# Designing a minibinder against dTTP/UTP pyrophosphatase

The target was dTTP/UTP pyrophosphatase from Aquificota.

Target sequence: MLLMEVILASSSPRRRQILNLIGLKDFKVVPPKGREVKVRKPSDVRKNALLKGESVLKELPKAGKYLVIASDTAVFINGRFLGKPSSPQEAREMLKTLSGNWHTVYTSIGVFLKEGSRVRKKLILDRARVKFKKLSDGEMDWYISTGEPLDKAGAYGIQGYGAIFVEKIVGDYFTVMGMSPNKLYGLLVELLGEERVLKLLNG

Starting binder: GRRRLRYEMRGDGETVVRVVEYDEDDAESEEVRAEVRAIKEEFDERADEIAERMEADPDGPDSLEVEVTITNTPV

In silico complex, binder last:
């Protein structure tokens, strides 16, 4: 309980914000190491969450009790996945593709509990559907100029300036943002039990 | 002494168990590493199949869960 170290295996400020939002405040950020796979199918999103969590887990001391949280997110439209844009031009192409259309956001969450010689890994693959309004050229140019698209799958973020483009969501808003607290809570309860999880959230 | 490394995977209503027994002195041997690698590859393939069912079925569940439990015990 008090001896368990909680680690977020992510460099994403949004995922840190999500943990803080639900009251999980006593954790360390340890950026994951190693290569992610290029996402070509939904299972690659799960694989990346797994790789991120494992990269942190393997560097932990043998002794002690650790809970590692990792996640990965990808945008799917027209039979293909959109990664982070490599340039403002690519961001614009992605936004054009999303404009006026439905797309799917996949997020995987992994929780990794290490207790001595026992390791439990629980991963969930989750999706939500998002409808964009039609975007004008001016809107796309403005949005790209904010810089917000450049570090985000699909060239947009729902929690920031890109919120004005989202016409409808079917599913969990936080799945789109990058990690569902509802799904994370469920995984944690399965590993630790409700009482212990609620104590973690009161930190 | 002898150790038993147990991998259990649960997902989509299926459970798969794989076991590697090894002498503690051989824990880092290529034979043990190869067996572990094969189990991980098999589990990755099964997880891929589960996720592909989700993609192929737009009316199916919007989330699928996979659990892997790894335990290491004396024989």
């Amino acid at each position: 309980m008090l001896l368990m170290e909680v680690i977020l295996a992510s460099s994403s400020p949004r995922r840190r914000q999500i943990l803080n939002l639900i009251g999980l405040k006593d954790f360390k950020v340890v950026p994951p190491k190693g290569r992610e796979v290029k996402v070509r199918k939904p299972s690659d999103v799960r694989k990346n969450a797994l790789l991120k969590g494992e990269s942190v887990l393997k560097e932990l001391p043998k002794a002690g009790k650790y809970l590692v949280i990792a996640s990965d997110t990808a945008v799917f439209i027209n039979g293909r996945f959109l990664g982070k844009p490599s340039s403002p031009q690519e961001a614009r192409e992605m936004l054009k593709t999303l404009s006026g259309n439905w797309h799917t956001v996949y997020t995987s969450i992994g929780v990794f509990l290490k207790e001595g010689s026992r390791v439990r890994k629980k991963l969930i693959l989750d999706r939500a559907r998002v409808k964009f309004k039609k975007l004008s050229d001016g809107e796309m140019d403005w949005y790209i100029s904010t810089g917000e698209p450049l570090d985000k799958a699909g060239a947009y973020g729902i929690q920031g300036y890109g919120a004005i483009f989202v016409e409808k969501i079917v599913g969990d808003y936080f799945t789109v943002m990058g990690m569902s607290p509802n799904k994370l809570y469920g995984l944690l309860v399965e590993l630790l039990g409700e009482e212990r999880v609620l104590k973690l959230l009161n930190g | 002494g002898r150790r038993r490394l147990r991998y259990e995977m649960r997902g989509d209503g299926e459970t798969v168990v794989r076991v590697v027994e090894y002498d503690e002195d051989d824990a880092e041997s290529e034979e043990v590493r190869a067996e572990v690698r094969a189990i991980k590859e098999e589990f990755d393939e099964r997880a891929d199949e589960i996720a592909e069912r989700m993609e192929a079925d737009p009316d199916g569940p919007d989330s699928l869960e996979v659990e892997v439990t790894i335990t290491n015990t004396p024989v």

All structures and outcomes were predicted by computer, and none was measured in a laboratory.

## The helix and the pairing strand

Step 1 replaced D with S at position 48 and E with D at position 52, both in the binder's helix, and was predicted to give a better binder than the starting design. S48 gave up a salt bridge to target K41 and a hydrogen bond to target S43. D52 took over both partners, whereas E52 had only grazed K41. The acid seemed better placed one turn along the helix, and both replacements were carried forward in the parent, the best design so far.

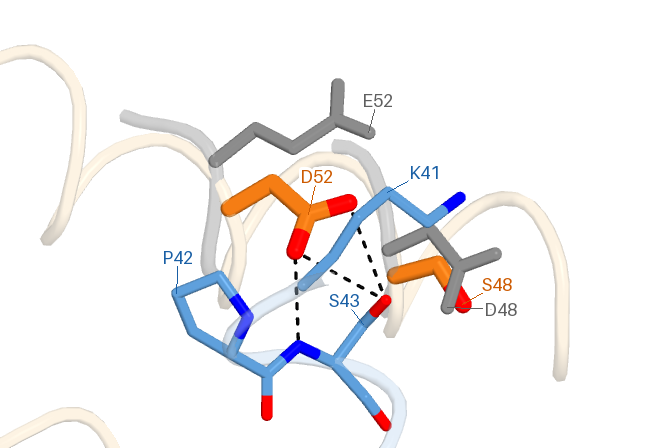
D to S at position 48 and E to D at position 52, with old side chains gray, new ones orange, and target K41, P42 and S43 blue. These views use one predicted model apiece and draw its polar contacts as dashes; the description keeps to bonds found in a majority of the models.

For step 2, D to E at helix position 44 and E to I at strand position 67, predicted binding was far lower. The acid at 44 switched from target K47 to R46. I67 still touched target K122 but lost the salt bridges to it and R120, and binder E65 also lost its bridge to K122. Leaving these basic residues without partners may have been costly.

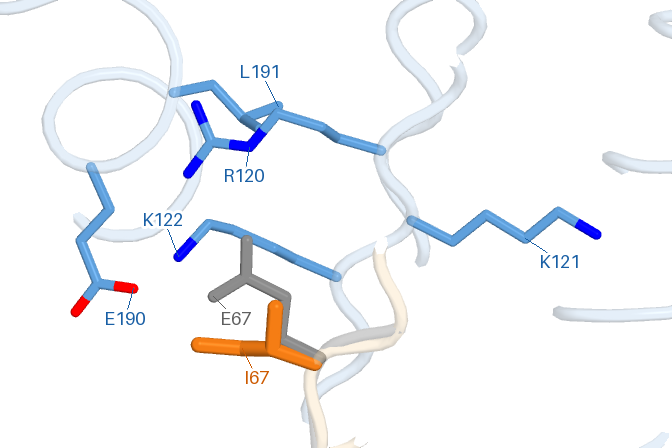
E to I at position 67, near target R120, K122 and E190.

With S to E at helix position 48 and D to S at loop position 57, the step 3 variant was expected to bind more loosely. E48 restored a salt bridge to target K41, while S57 kept the backbone hydrogen bond to target R127. Since binder D52 already engaged that lysine, another acid perhaps added little, although the contacts did not explain the decline.

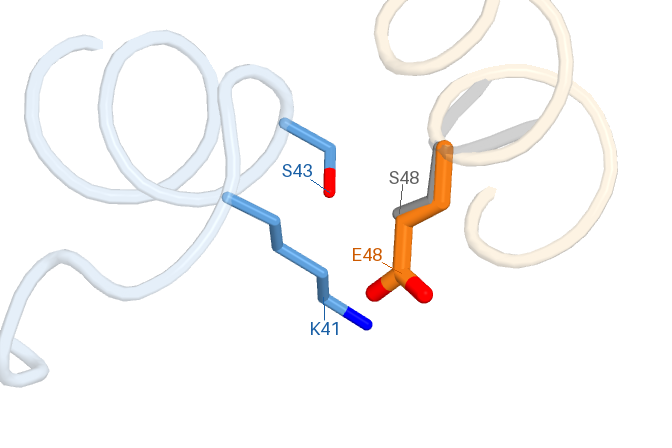
S to E at position 48, near target K41 and S43.

Following step 4, A to I at helix position 51 and E to Q at strand position 65, the modelled complex was about as stable as before. A51 had touched only target S43, while I51 also reached P42, R46 and L125. Q65 lost the salt bridge to target K122 but replaced a like-charge approach to target E190 with a hydrogen bond. Gains and losses may have cancelled, and the parent was retained.

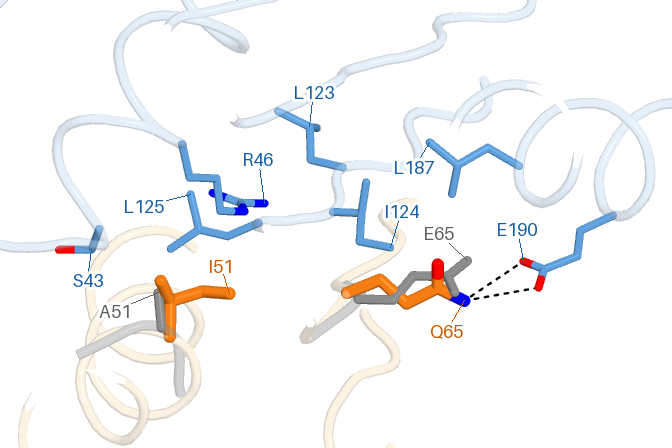
A to I at position 51 and E to Q at position 65, with target S43, R46, L125 and E190.

Step 5, D to E at position 52 and M to Y at position 54, was predicted to leave a much poorer binder. In the parent's helix, D52 held target K41 and S43, and M54 lay against target Y106 and L125 through R127. The variant could not be placed reliably, so a poor fit of the longer acid or the rigid ring remained conjecture.

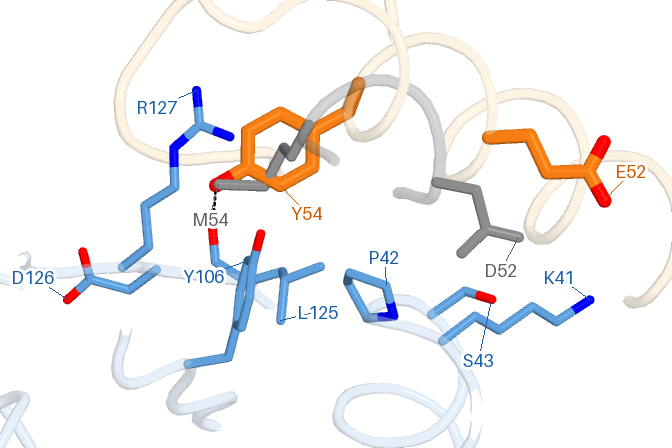
D to E at position 52 and M to Y at position 54, with target K41, S43, Y106 and L125.

For step 6, E to Y at position 65 and I to P at position 70, computed binding was lower. Y65 formed hydrogen bonds to target K122 and E190 in place of the salt bridge. P70 lost the backbone hydrogen bond to target V119, and binder T71 lost contact with target R118. Proline lacks an amide hydrogen and probably loosened the strand pairing.

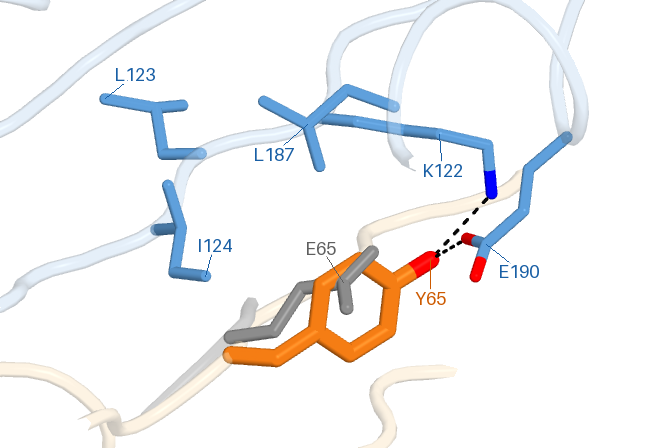
E to Y at position 65, near target K122, L187 and E190.

With A to Q at position 47 and M to N at position 54, the step 7 variant was predicted to bind far more loosely. The parent's A47 had rested against target R46, but no dependable arrangement emerged for the variant. Short, polar asparagine may have suited methionine's partly hydrophobic site as poorly as bulky tyrosine, although neither was tested alone.

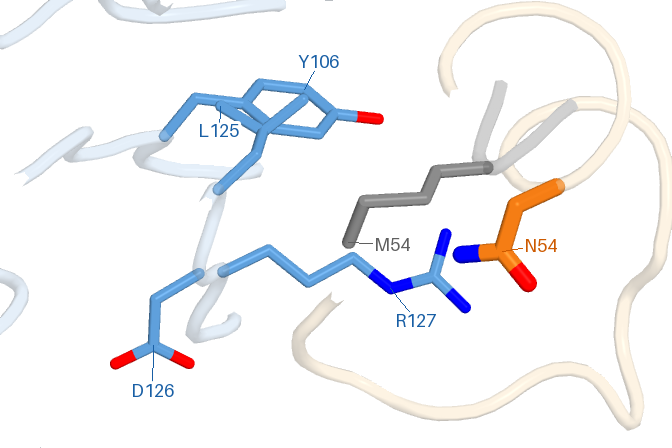
M to N at position 54, near target Y106, L125, D126 and R127.

Following step 8, D to L at helix position 52 and V to I at strand position 66, the modelled complex was much less stable. I66 kept its backbone pairing with target L123 and gained contact with target R46, but L52 found no lasting partner. Losing aspartate's polar bonds to target K41 and S43 was the likelier cause.

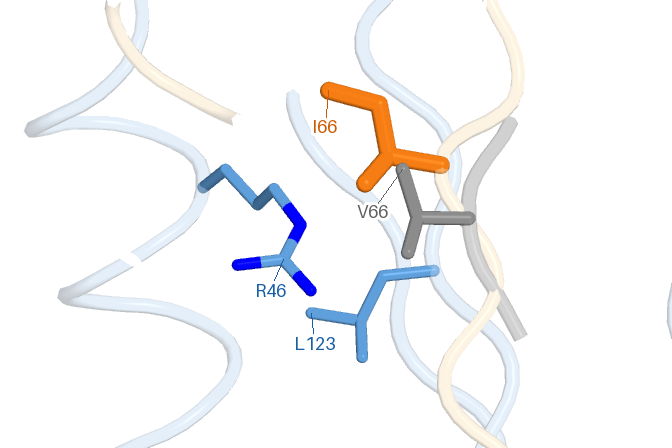
V to I at position 66, near target R46 and L123.

## The strand, the loop and the adjoining helix

Step 9, E to K at position 65 and E to D at position 67, was predicted to give a poorer binder than the parent. The salt bridge from position 65 moved from target K122 to E190. D67 kept its bridge to target K122, lost the one to R120 and sat near the like-charged E190. The new attraction apparently did not repay these costs.

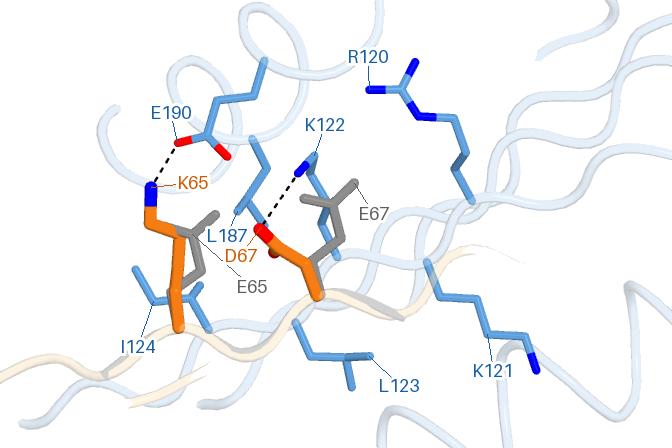
E to K at position 65 and E to D at position 67, with target R120, K122 and E190.

For step 10, P to V at loop position 58 and E to N at strand position 65, expected binding was far lower. V58 added a backbone hydrogen bond to target R129. N65 bonded to target E190 but lost K122, I124 and L187, suggesting that asparagine was too short to cover this patch.

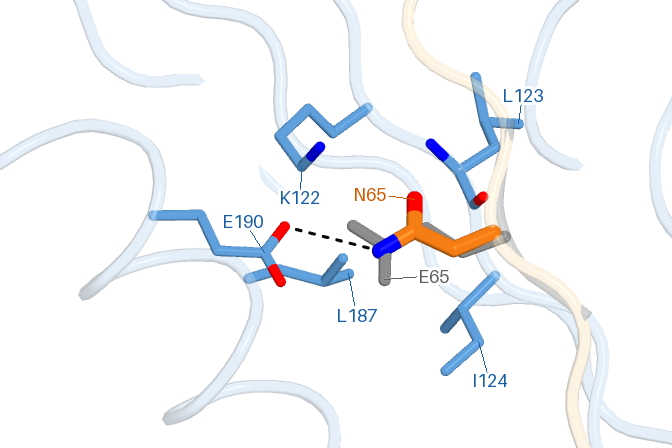
E to N at position 65, near target K122, I124, L187 and E190.

With A to P at position 47 and I to V at position 70, the step 11 variant was predicted to bind much more loosely. The parent's residues had contacted target R46 and V119, respectively, but the variant's placement was uncertain. Valine generally suits strands, so proline within the helix was the stronger suspect.

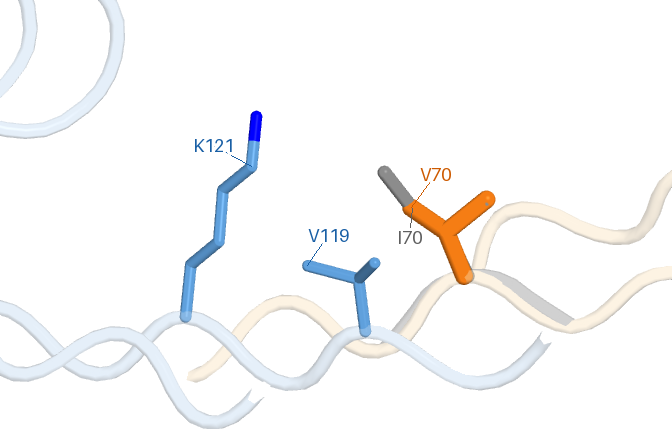
I to V at position 70, overlaid on the parent's pose beside target V119 and K121.

Following step 12, E to V at helix position 55 and I to L at strand position 70, the computed complex was far less stable. V55 kept contact with target P42 but no longer reached F76, while L70 preserved the backbone bond to target V119. The lost contact and valine's low helix propensity may have mattered, though the replacements were not separated.

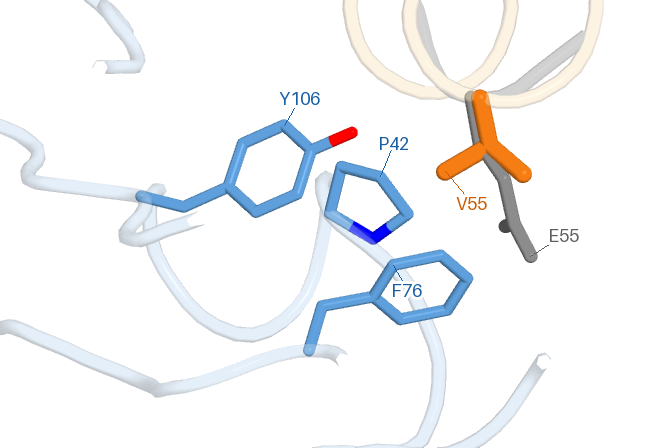
E to V at position 55, near target P42, F76 and Y106.

Step 13, P to E at loop position 61 and T to Q at strand position 71, was predicted to yield a poorer binder. E61 made a backbone hydrogen bond to target R127, which proline had only brushed, and Q71 lay against target R118 as threonine had. These contacts did not account for the loss.

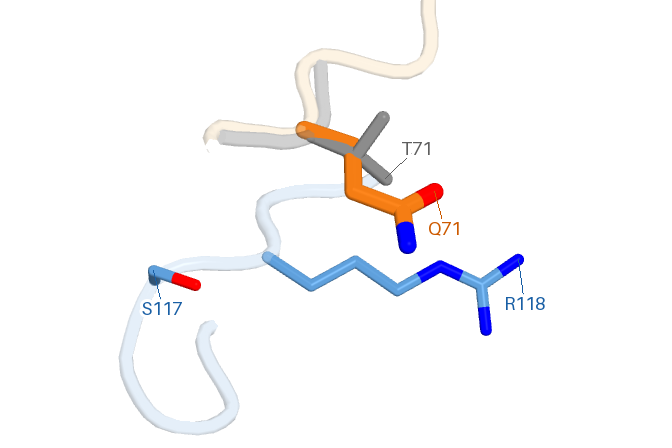
T to Q at position 71, near target S117 and R118.

For step 14, P to E at loop position 58 and L to V at strand position 64, predicted binding was higher. The backbone hydrogen bond from position 58 shifted from target R127 to R129, and V64 retained the pairing with target L125. Valine's preference for strands, or an acid near the target's arginines, could have helped. Both replacements entered the parent.

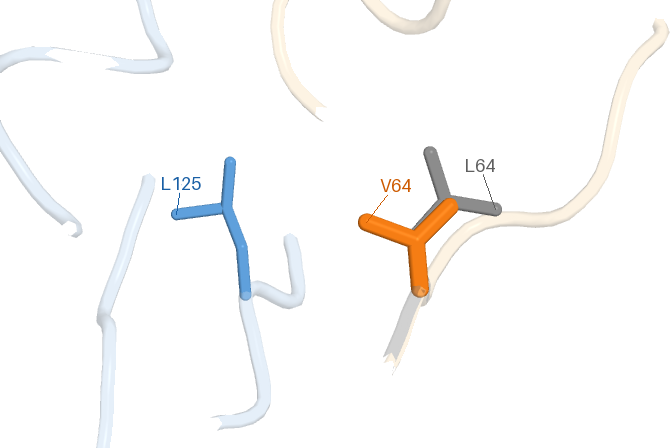
L to V at position 64, beside target L125.

With E to Q at position 65 and E to D at position 67, the step 15 variant was expected to bind more tightly than that new parent. Q65 lost the salt bridge to target K122, but touched I124 and L187 and hydrogen-bonded to E190. D67 kept a bridge to target K122, though it lost R120 and approached E190. Binder V66 also gained contact with target R46. Both replacements were kept. Each had appeared without a net gain, in steps 4 and 9 respectively, so their value probably depended on the accompanying residues.

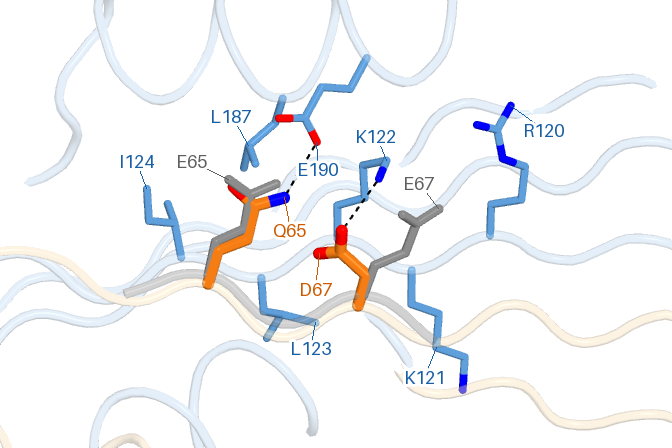
E to Q at position 65 and E to D at position 67, with target R120, K122, I124, L187 and E190.

## The whole interface

The best design came from step 15, combined the replacements of steps 1, 14 and 15, and was predicted to bind far better than the start, with a confidently modelled interface.

Final binder: GRRRLRYEMRGDGETVVRVVEYDEDDAESEEVRAEVRAIKEEFDERASEIADRMEADEDGPDSVQVDVTITNTPV

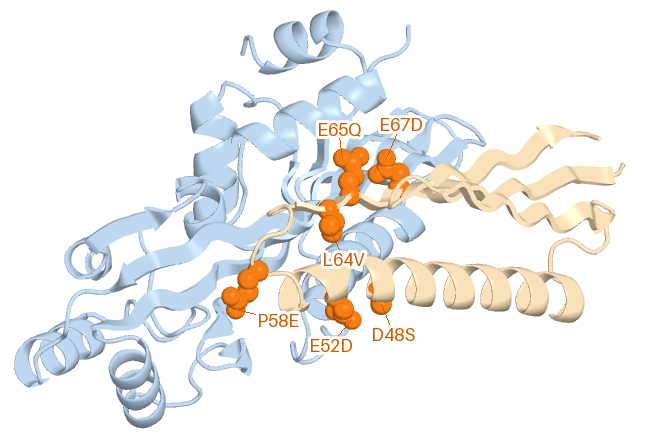
The final complex, with the target pale blue, the binder pale orange and the side chains that differ from the start as orange spheres.

The predictions favored a binder whose backbone paired with target S117 through R127, using alternate positions from 62 to 72, with strand-forming valine or isoleucine at 64, 66, 68 and 70. Neutral glutamine at 65, facing target E190, worked best alongside aspartate at 67, facing target K122. An acidic loop, including D62, met target R127 and R129.

In the binder's helix, the predictions favored aspartate at 52 for target K41 and S43, small residues at 47 and 48, flexible methionine at 54, and glutamate at 55 reaching target F76. They disfavored proline within the helix or strand, replacing M54, and hydrophobic substitutes for the acids at 52, 55 and 67. Because every step changed two residues, these preferences were inferred from pairs.